Mutating a helical minibinder against a Fur family regulator

The starting design was a 67-residue minibinder that laid its first and third helices against a bacterial ferric uptake transcriptional regulator of the Fur family.

Target sequence: MDEQQHESAVTGFLEKLKGRGLRLTAQREVLFRVIAENLGVPSTVQDIWGKTRDLDPSIGIATVYRTINLLAEMGVVNVIYLNEGEFRLEMPEQKLHISAFCRHCGSLVPLGEEAQKQETLEQWLADAGLELLPQSLAIAGLCGKCREELKDENASPADQGPFGRPGHCPRRRRFRGGQGR

Starting binder: NEKDREKKEEKIYMALMMMERASNKGDKEALERIFEKIMKEFKDDEDIKEDLKDFKEIFEKFMKKLQ

Modelled complex:
Amino acid sequence: MDEQQHESAVTGFLEKLKGRGLRLTAQREVLFRVIAENLGVPSTVQDIWGKTRDLDPSIGIATVYRTINLLAEMGVVNVIYLNEGEFRLEMPEQKLHISAFCRHCGSLVPLGEEAQKQETLEQWLADAGLELLPQSLAIAGLCGKCREELKDENASPADQGPFGRPGHCPRRRRFRGGQGR
Amino acid sequence: NEKDREKKEEKIYMALMMMERASNKGDKEALERIFEKIMKEFKDDEDIKEDLKDFKEIFEKFMKKLQ
Repeated sequence: MDEQQHESAVTGFLEKLKGRGLRLTAQREVLFRVIAENLGVPSTVQDIWGKTRDLDPSIGIATVYRTINLLAEMGVVNVIYLNEGEFRLEMPEQKLHISAFCRHCGSLVPLGEEAQKQETLEQWLADAGLELLPQSLAIAGLCGKCREELKDENASPADQGPFGRPGHCPRRRRFRGGQGR
Repeated sequence: NEKDREKKEEKIYMALMMMERASNKGDKEALERIFEKIMKEFKDDEDIKEDLKDFKEIFEKFMKKLQ
């Protein structure tokens, strides 16, 4: 994708933000451009902050954190929470989109494209008096590799789950270090 | 300089993660302790003054959620 096409996609994103009533300061425009360039990429707030500093060193990490939450509240992006502090930002979906991820290593797998799964969720919400809205959702699990690793540490996999933090799995450490990408 | 500011922002990032964890657990006391520690350390720091405004807004949202 050349610079012109990339710039056009970012400009379109910024125009959508203006249409939602968001005022664009120079500082906000820089941050929104970095966010647009990182759609679909597993990231931490620190990852986005690092890229933003290259363009505007005055932008602090709490500003990045707050801005992402604001965009999510406005419904301009969907935040798919992965592991603690990790997420993936996506454009709002026109339909339900369900993914799964391994809580230990962070592997991501899409799930929710089957009509039967959508119908089940629609019925559950309808029974509670709610309409299911288009959204993206990530559900935590354990992949086969990580289950085998936790068996070697023995006793209870549940006792290992909270302690199966990113530093215990090489793949998960790599995802945690996404700043290096 | 820039290295000093980066270290301050790293502390703010760690505090944000700890506050998020405390909020998810419903632990108001931990949330308040983390916030008070950061504000006490940085209240007069001009380098990160603007970032602390956003940090404070994040804290206030966490507290509002917990009521």

All structures and binding changes here came from computational prediction, and none was measured at the bench.

Along binder helix 1, R5, E6 and E9 met the target around W49, R53 and S58, while I12, Y13, L16 and M17 covered target I61, A62 and Y65. From helix 3, D51 hydrogen-bonded to the target backbone at I61 through T63, D54 and E57 paired with target R66, and I58 rested on target A62, Y65 and R66. Binder R21 and K61 added salt bridges to target E84 and E73, respectively. Each step mutated the working design, meaning the best binder so far.

Step 1 made M17->R and D54->L, and the modelled interaction got weaker. R17 exchanged methionine's packing on target Y65 for a salt bridge to target E84. L54 still touched target A62 and T63 but lost the hydrogen bond to T63 and the salt bridge to R66. The binder shifted and its D51 lost some backbone hydrogen bonding, so the new charge pair apparently could not repay the damage.

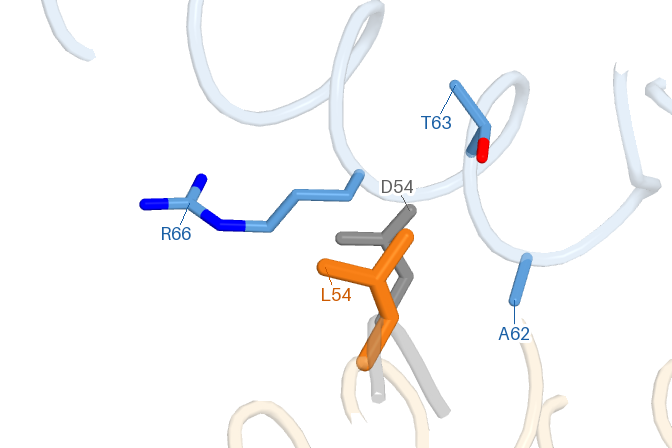
D54->L beside target A62, T63 and R66, with the old side chain gray, the new one orange and target residues blue. In every panel, a dashed line is a polar contact in that particular model; the text goes by what most predictions agree on, which may be fewer bonds.

With E6->W and I58->D in step 2, the modelled interaction became much weaker. The binder could no longer be placed reliably. E6 had formed a salt bridge with target R53, and I58 had lain against target A62, Y65 and R66. Losing a charge pair and pushing a carboxylate into a nonpolar contact were both plausible causes.

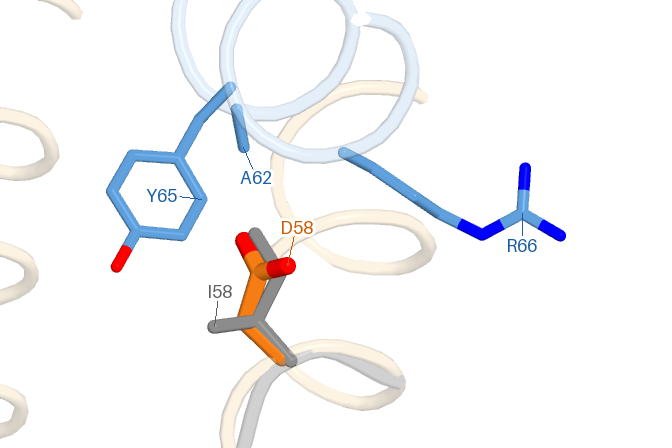
I58->D overlaid on the earlier pose, with target A62, Y65 and R66.

Step 3 paired E6->Q with D51->Y and gave a weaker modelled interaction. The binder docked differently, with Q6 hydrogen-bonded to the backbone of target R23 and Y51 against target L17 and R20. Aspartate suits the exposed backbone amides at the start of a helix, where D51 had sat, and losing that cap probably helped dislodge the binder.

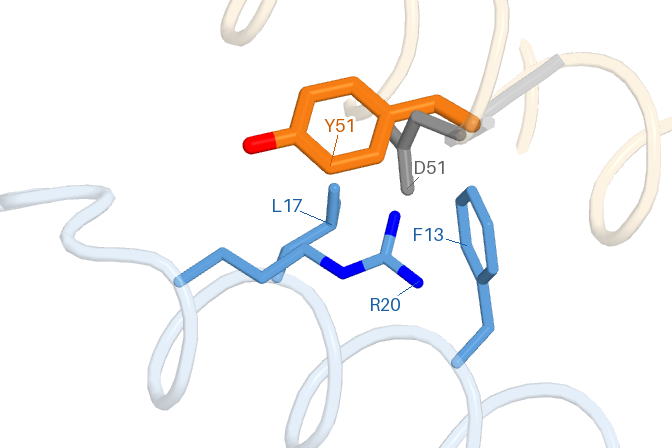
D51->Y near target F13, L17 and R20, with the old binder overlaid on the new pose.

E20->R and E57->L, in step 4, weakened the modelled interaction sharply. No dependable pose emerged. E20 had only grazed target Y65, whereas E57 had paired with target R66. Removing both acids and adding an arginine may have suited this arginine-bearing surface poorly.

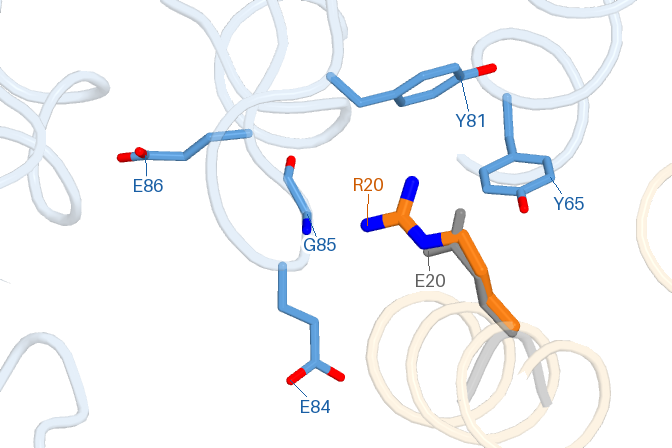
E20->R overlaid on the earlier pose, near target Y65, Y81 and E84.

In step 5, R5->K and A30->G left the modelled interaction weaker. R5 had rested on target S58 and bonded to its backbone, while K5 offered only a hydrogen bond to the backbone of target P57. Position 30 had no lasting target contact either way, but glycine could have destabilized binder helix 2.

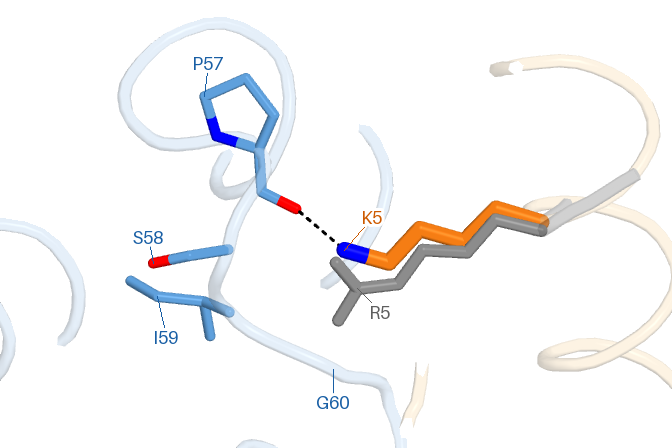
R5->K beside target P57, S58, I59 and G60.

Step 6 tried L16->M and F62->Y, and the modelled interaction was far weaker, with the binder's placement uncertain. L16 had sat on target A62 and Y65, and binder F62 had just brushed that tyrosine. Both mutations look conservative, but a more flexible chain or an added hydroxyl could have upset close packing there.

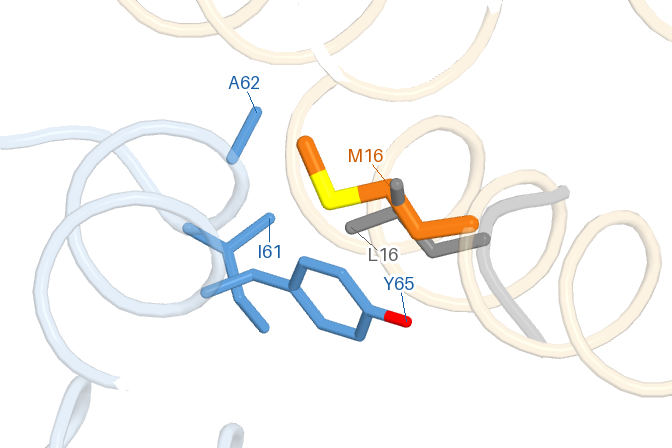
L16->M overlaid on the earlier pose, with target I61, A62 and Y65.

Step 7 brought F55->H and E57->K, which greatly weakened the modelled interaction. The prediction settled on no clear arrangement. Lysine put a positive charge where E57 had paired with target R66, suggesting repulsion. F55 had scarcely reached target A62, though a polar histidine might have disturbed the binder's own packing.

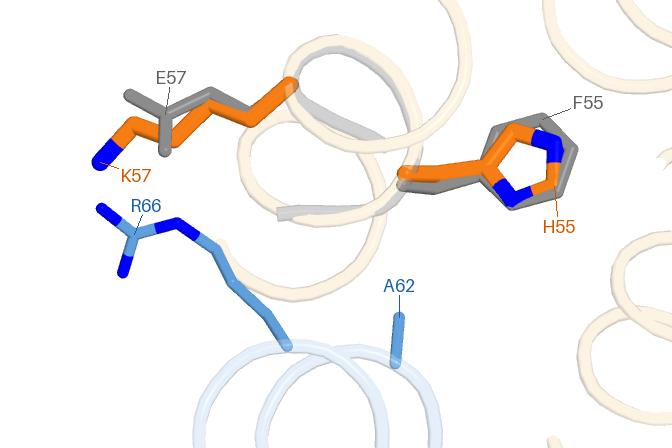
E57->K and F55->H overlaid on the earlier pose, with target A62 and R66.

After I12->V and E20->I in step 8, the modelled interaction was much weaker and the pose unreliable. I12 had leaned on target I61, which the shorter valine may have struggled to reach. Isoleucine also removed a polar group near target Y65, and the two effects could not be separated.

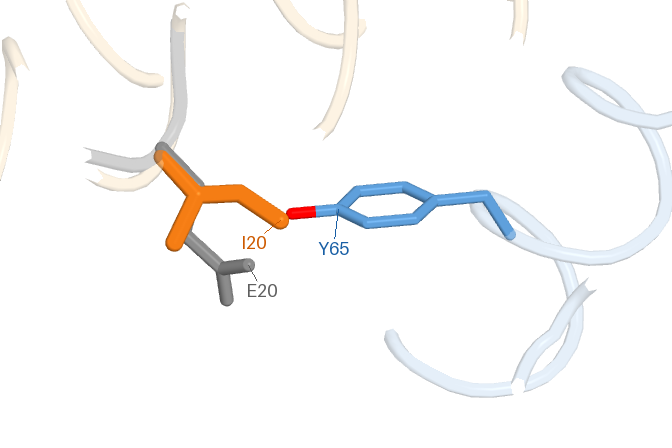
E20->I overlaid on the earlier pose, next to target Y65.

Step 9 combined Y13->S and R21->N, making the modelled interaction far weaker. Y13 had covered target Q46 and I61, and R21 had bridged to target E84. The binder shifted, and neither replacement held a steady contact, presumably because the smaller side chains lacked the reach and, at 21, the charge.

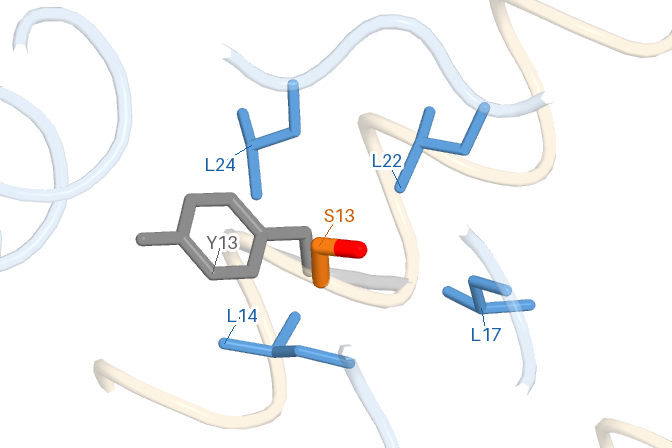
Y13->S with target L14, L17, L22 and L24, the old binder overlaid on the new pose.

L16->Y and D54->Y followed in step 10, and the modelled interaction weakened greatly. No trustworthy pose remained. Both original residues had lain against target A62, where large rings may not have fitted, and tyrosine could not replace the salt bridge from D54 to target R66.

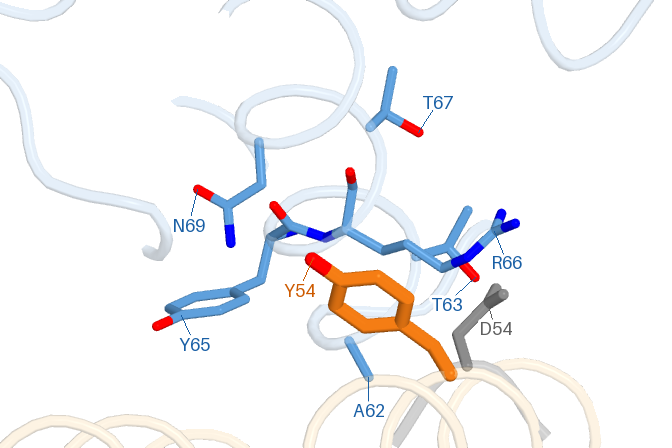
D54->Y overlaid on the earlier pose, among target A62, T63, Y65 and R66.

Step 11, R5->Q with D54->Q, produced a much weaker modelled interaction and left the docking unresolved. R5 had engaged target S58, and D54 target T63 and R66. Glutamine can hydrogen-bond but is neutral and longer than aspartate. Together with steps 1 and 10, this suggested that position 54 needed a short acid, although it was never mutated alone.

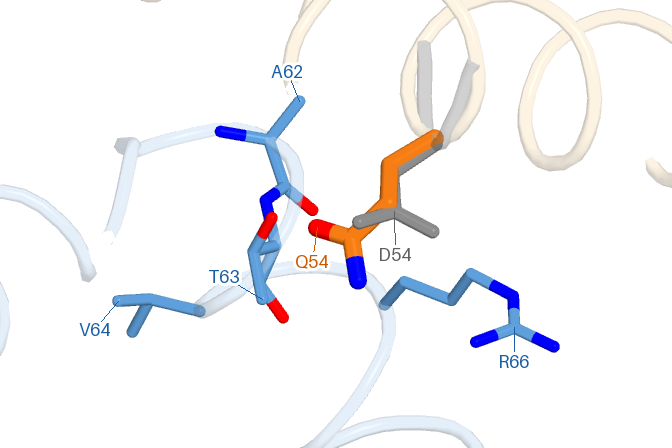
D54->Q overlaid on the earlier pose, with target A62, T63, V64 and R66.

When step 12 introduced E6->K and I58->H, the modelled interaction got far weaker. The new contacts could not be read with confidence. Lysine reversed the charge facing target R53, while histidine, like aspartate earlier, brought polarity to the spot on target A62, Y65 and R66 that isoleucine had filled. Either could have been responsible.

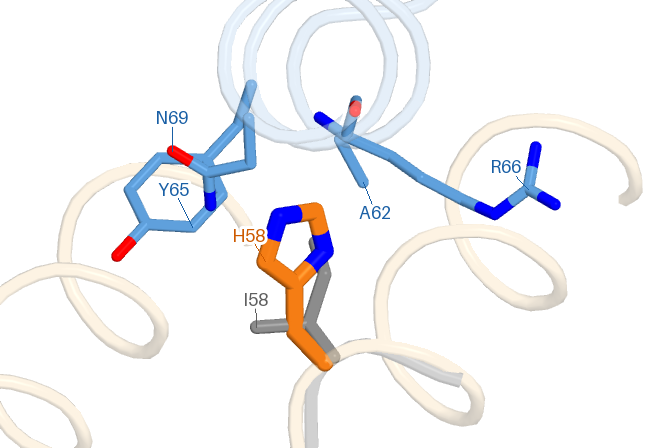
I58->H overlaid on the earlier pose, with target A62, Y65, R66 and N69.

Step 13 made N1->S and E9->N, and the modelled interaction got stronger. N9 kept glutamate's packing on target W49 and its hydrogen bond to the I61 backbone, but now lay against target I61 instead of G60. Elsewhere, R5 lost its hydrogen bond to target S58, and E6 its packing on target R53. Position 1 made no steady contact, so a better fit of the short amide seemed the likelier cause, though it was not isolated. Both mutations entered the working design.

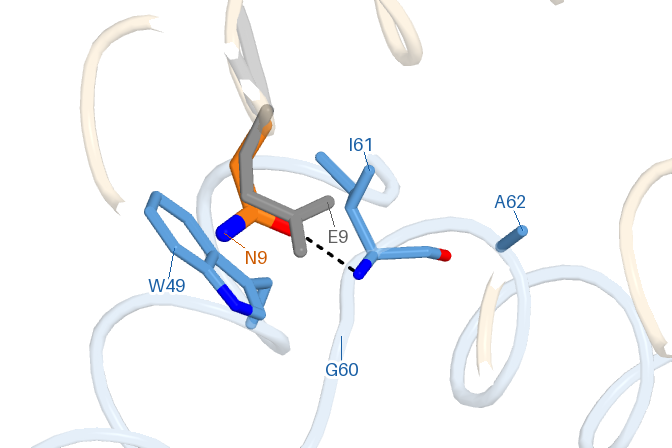
E9->N beside target W49, G60, I61 and A62.

With I12->S and L16->W in step 14, the modelled interaction turned much weaker, and no convincing pose was found. Serine removed most of the nonpolar surface that had met target I61, and tryptophan probably crowded the space leucine had occupied by target A62 and Y65.

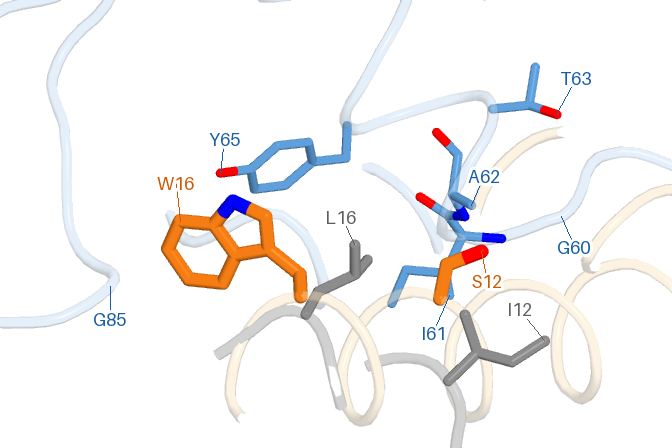
L16->W and I12->S overlaid on the earlier pose, near target I61, A62 and Y65.

Y13->I and F62->Y, in step 15, gave a far weaker modelled interaction with no well-defined placement. Isoleucine may have been too short to replace the ring lying on target Q46 and I61. However, F62->Y had also been part of step 6, so its hydroxyl was a suspect too.

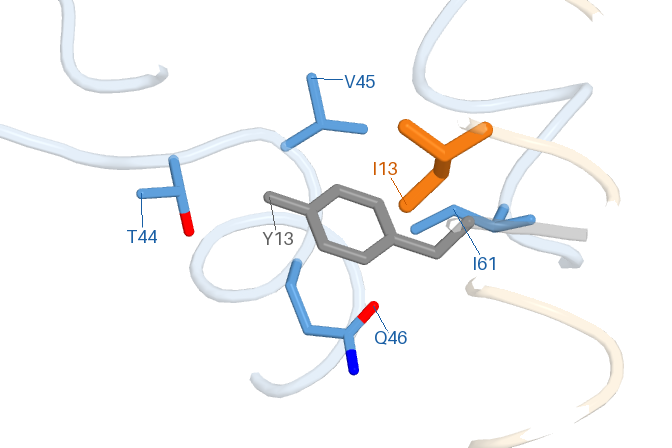
Y13->I with target T44, V45, Q46 and I61.

Step 16 tested N9->Q and E29->K, and the modelled interaction weakened. Q9 kept the contact with target W49 and the backbone hydrogen bond, but its packing moved from target I61 back to G60, as with the original glutamate. That hinted that length mattered more than neutrality at position 9. The charge reversal at 29 involved no steady target contact but could have acted indirectly.

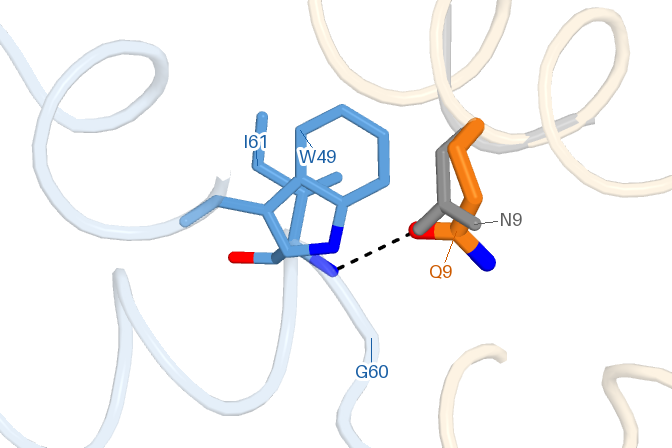
N9->Q beside target W49, G60 and I61.

In step 17, R5->F and E57->V made the modelled interaction stronger. R5 by then only skimmed target P57, whereas F5 nestled among target W49, R53, S58 and I59, where an indole and an arginine offered good surfaces for a ring. E57 had already lost its salt bridge to target R66, and valine preserved the remaining packing. Binder E6 also gained contact with target W49, and F55 with target A62. The contacts pointed to F5 without proving it responsible, and both mutations were carried forward.

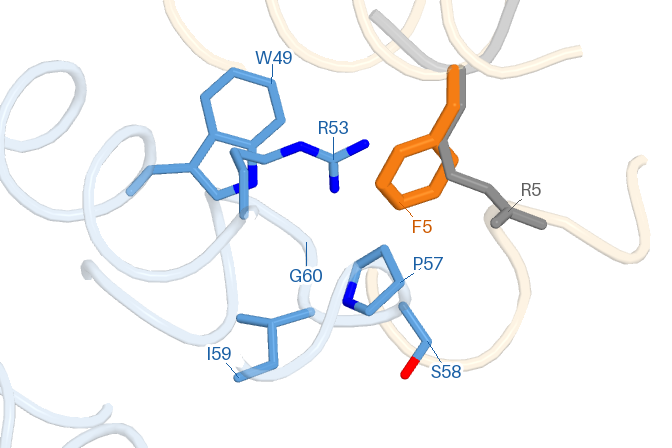
R5->F among target W49, R53, P57, S58 and I59.

Step 18 paired E2->V with Y13->E, and the modelled interaction became much weaker. V2 lost a marginal contact with target R53. E13 still touched target I61 but no longer Q46, and a charge beside that isoleucine was probably a poor substitute for a ring. A regained salt bridge from binder E6 to target R53 did not compensate.

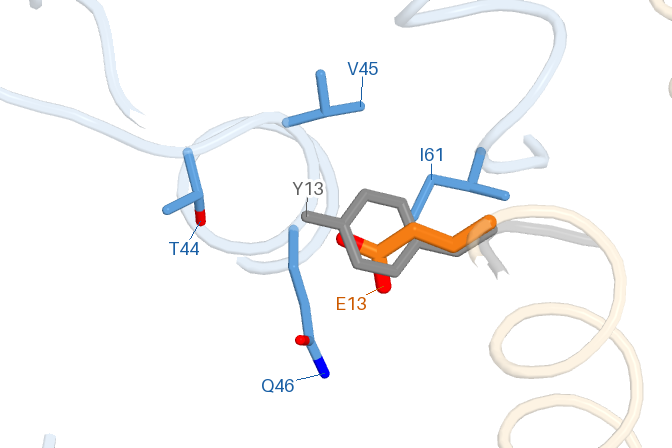
Y13->E with target T44, V45, Q46 and I61.

The best design overall came from step 17 and carried N1->S, R5->F, E9->N and E57->V. Its interface was confidently predicted, and its modelled interaction was far stronger than at the start.

Final binder: SEKDFEKKNEKIYMALMMMERASNKGDKEALERIFEKIMKEFKDDEDIKEDLKDFKVIFEKFMKKLQ

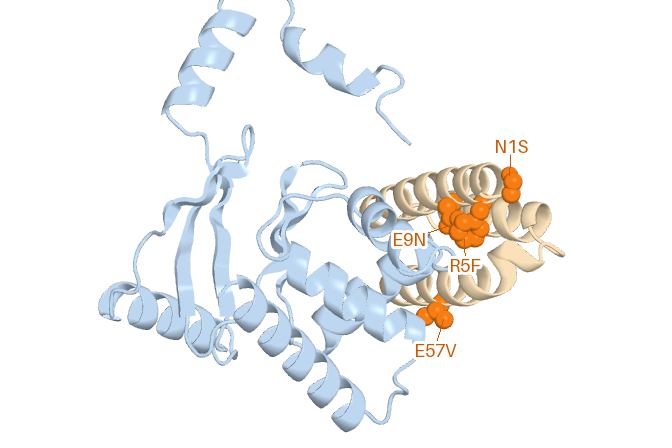
The final complex, with the target pale blue, the binder pale orange and side chains that differ from the start as orange spheres.

On binder helix 1, the predictions favored an aromatic ring at 5 against target W49 and R53, and a short amide at 9 bonding to the target I61 backbone. They favored keeping I12, Y13, L16 and, from helix 3, I58 as a closely fitted cover over target I61, A62 and Y65. Aspartates suited both 51, capping the target helix, and 54, engaging target T63 and R66, while valine sufficed at 57. Around these, binder E20 hydrogen-bonded to target Y65, and R21 and K61 paired with target E84 and E73.

Because mutations came in pairs, each single-position preference remained an inference. With that caution, the predictions argued against replacing either aspartate, shrinking 12, removing the ring at 13, enlarging 16, making 58 polar, or facing target R53 or R66 with a lysine.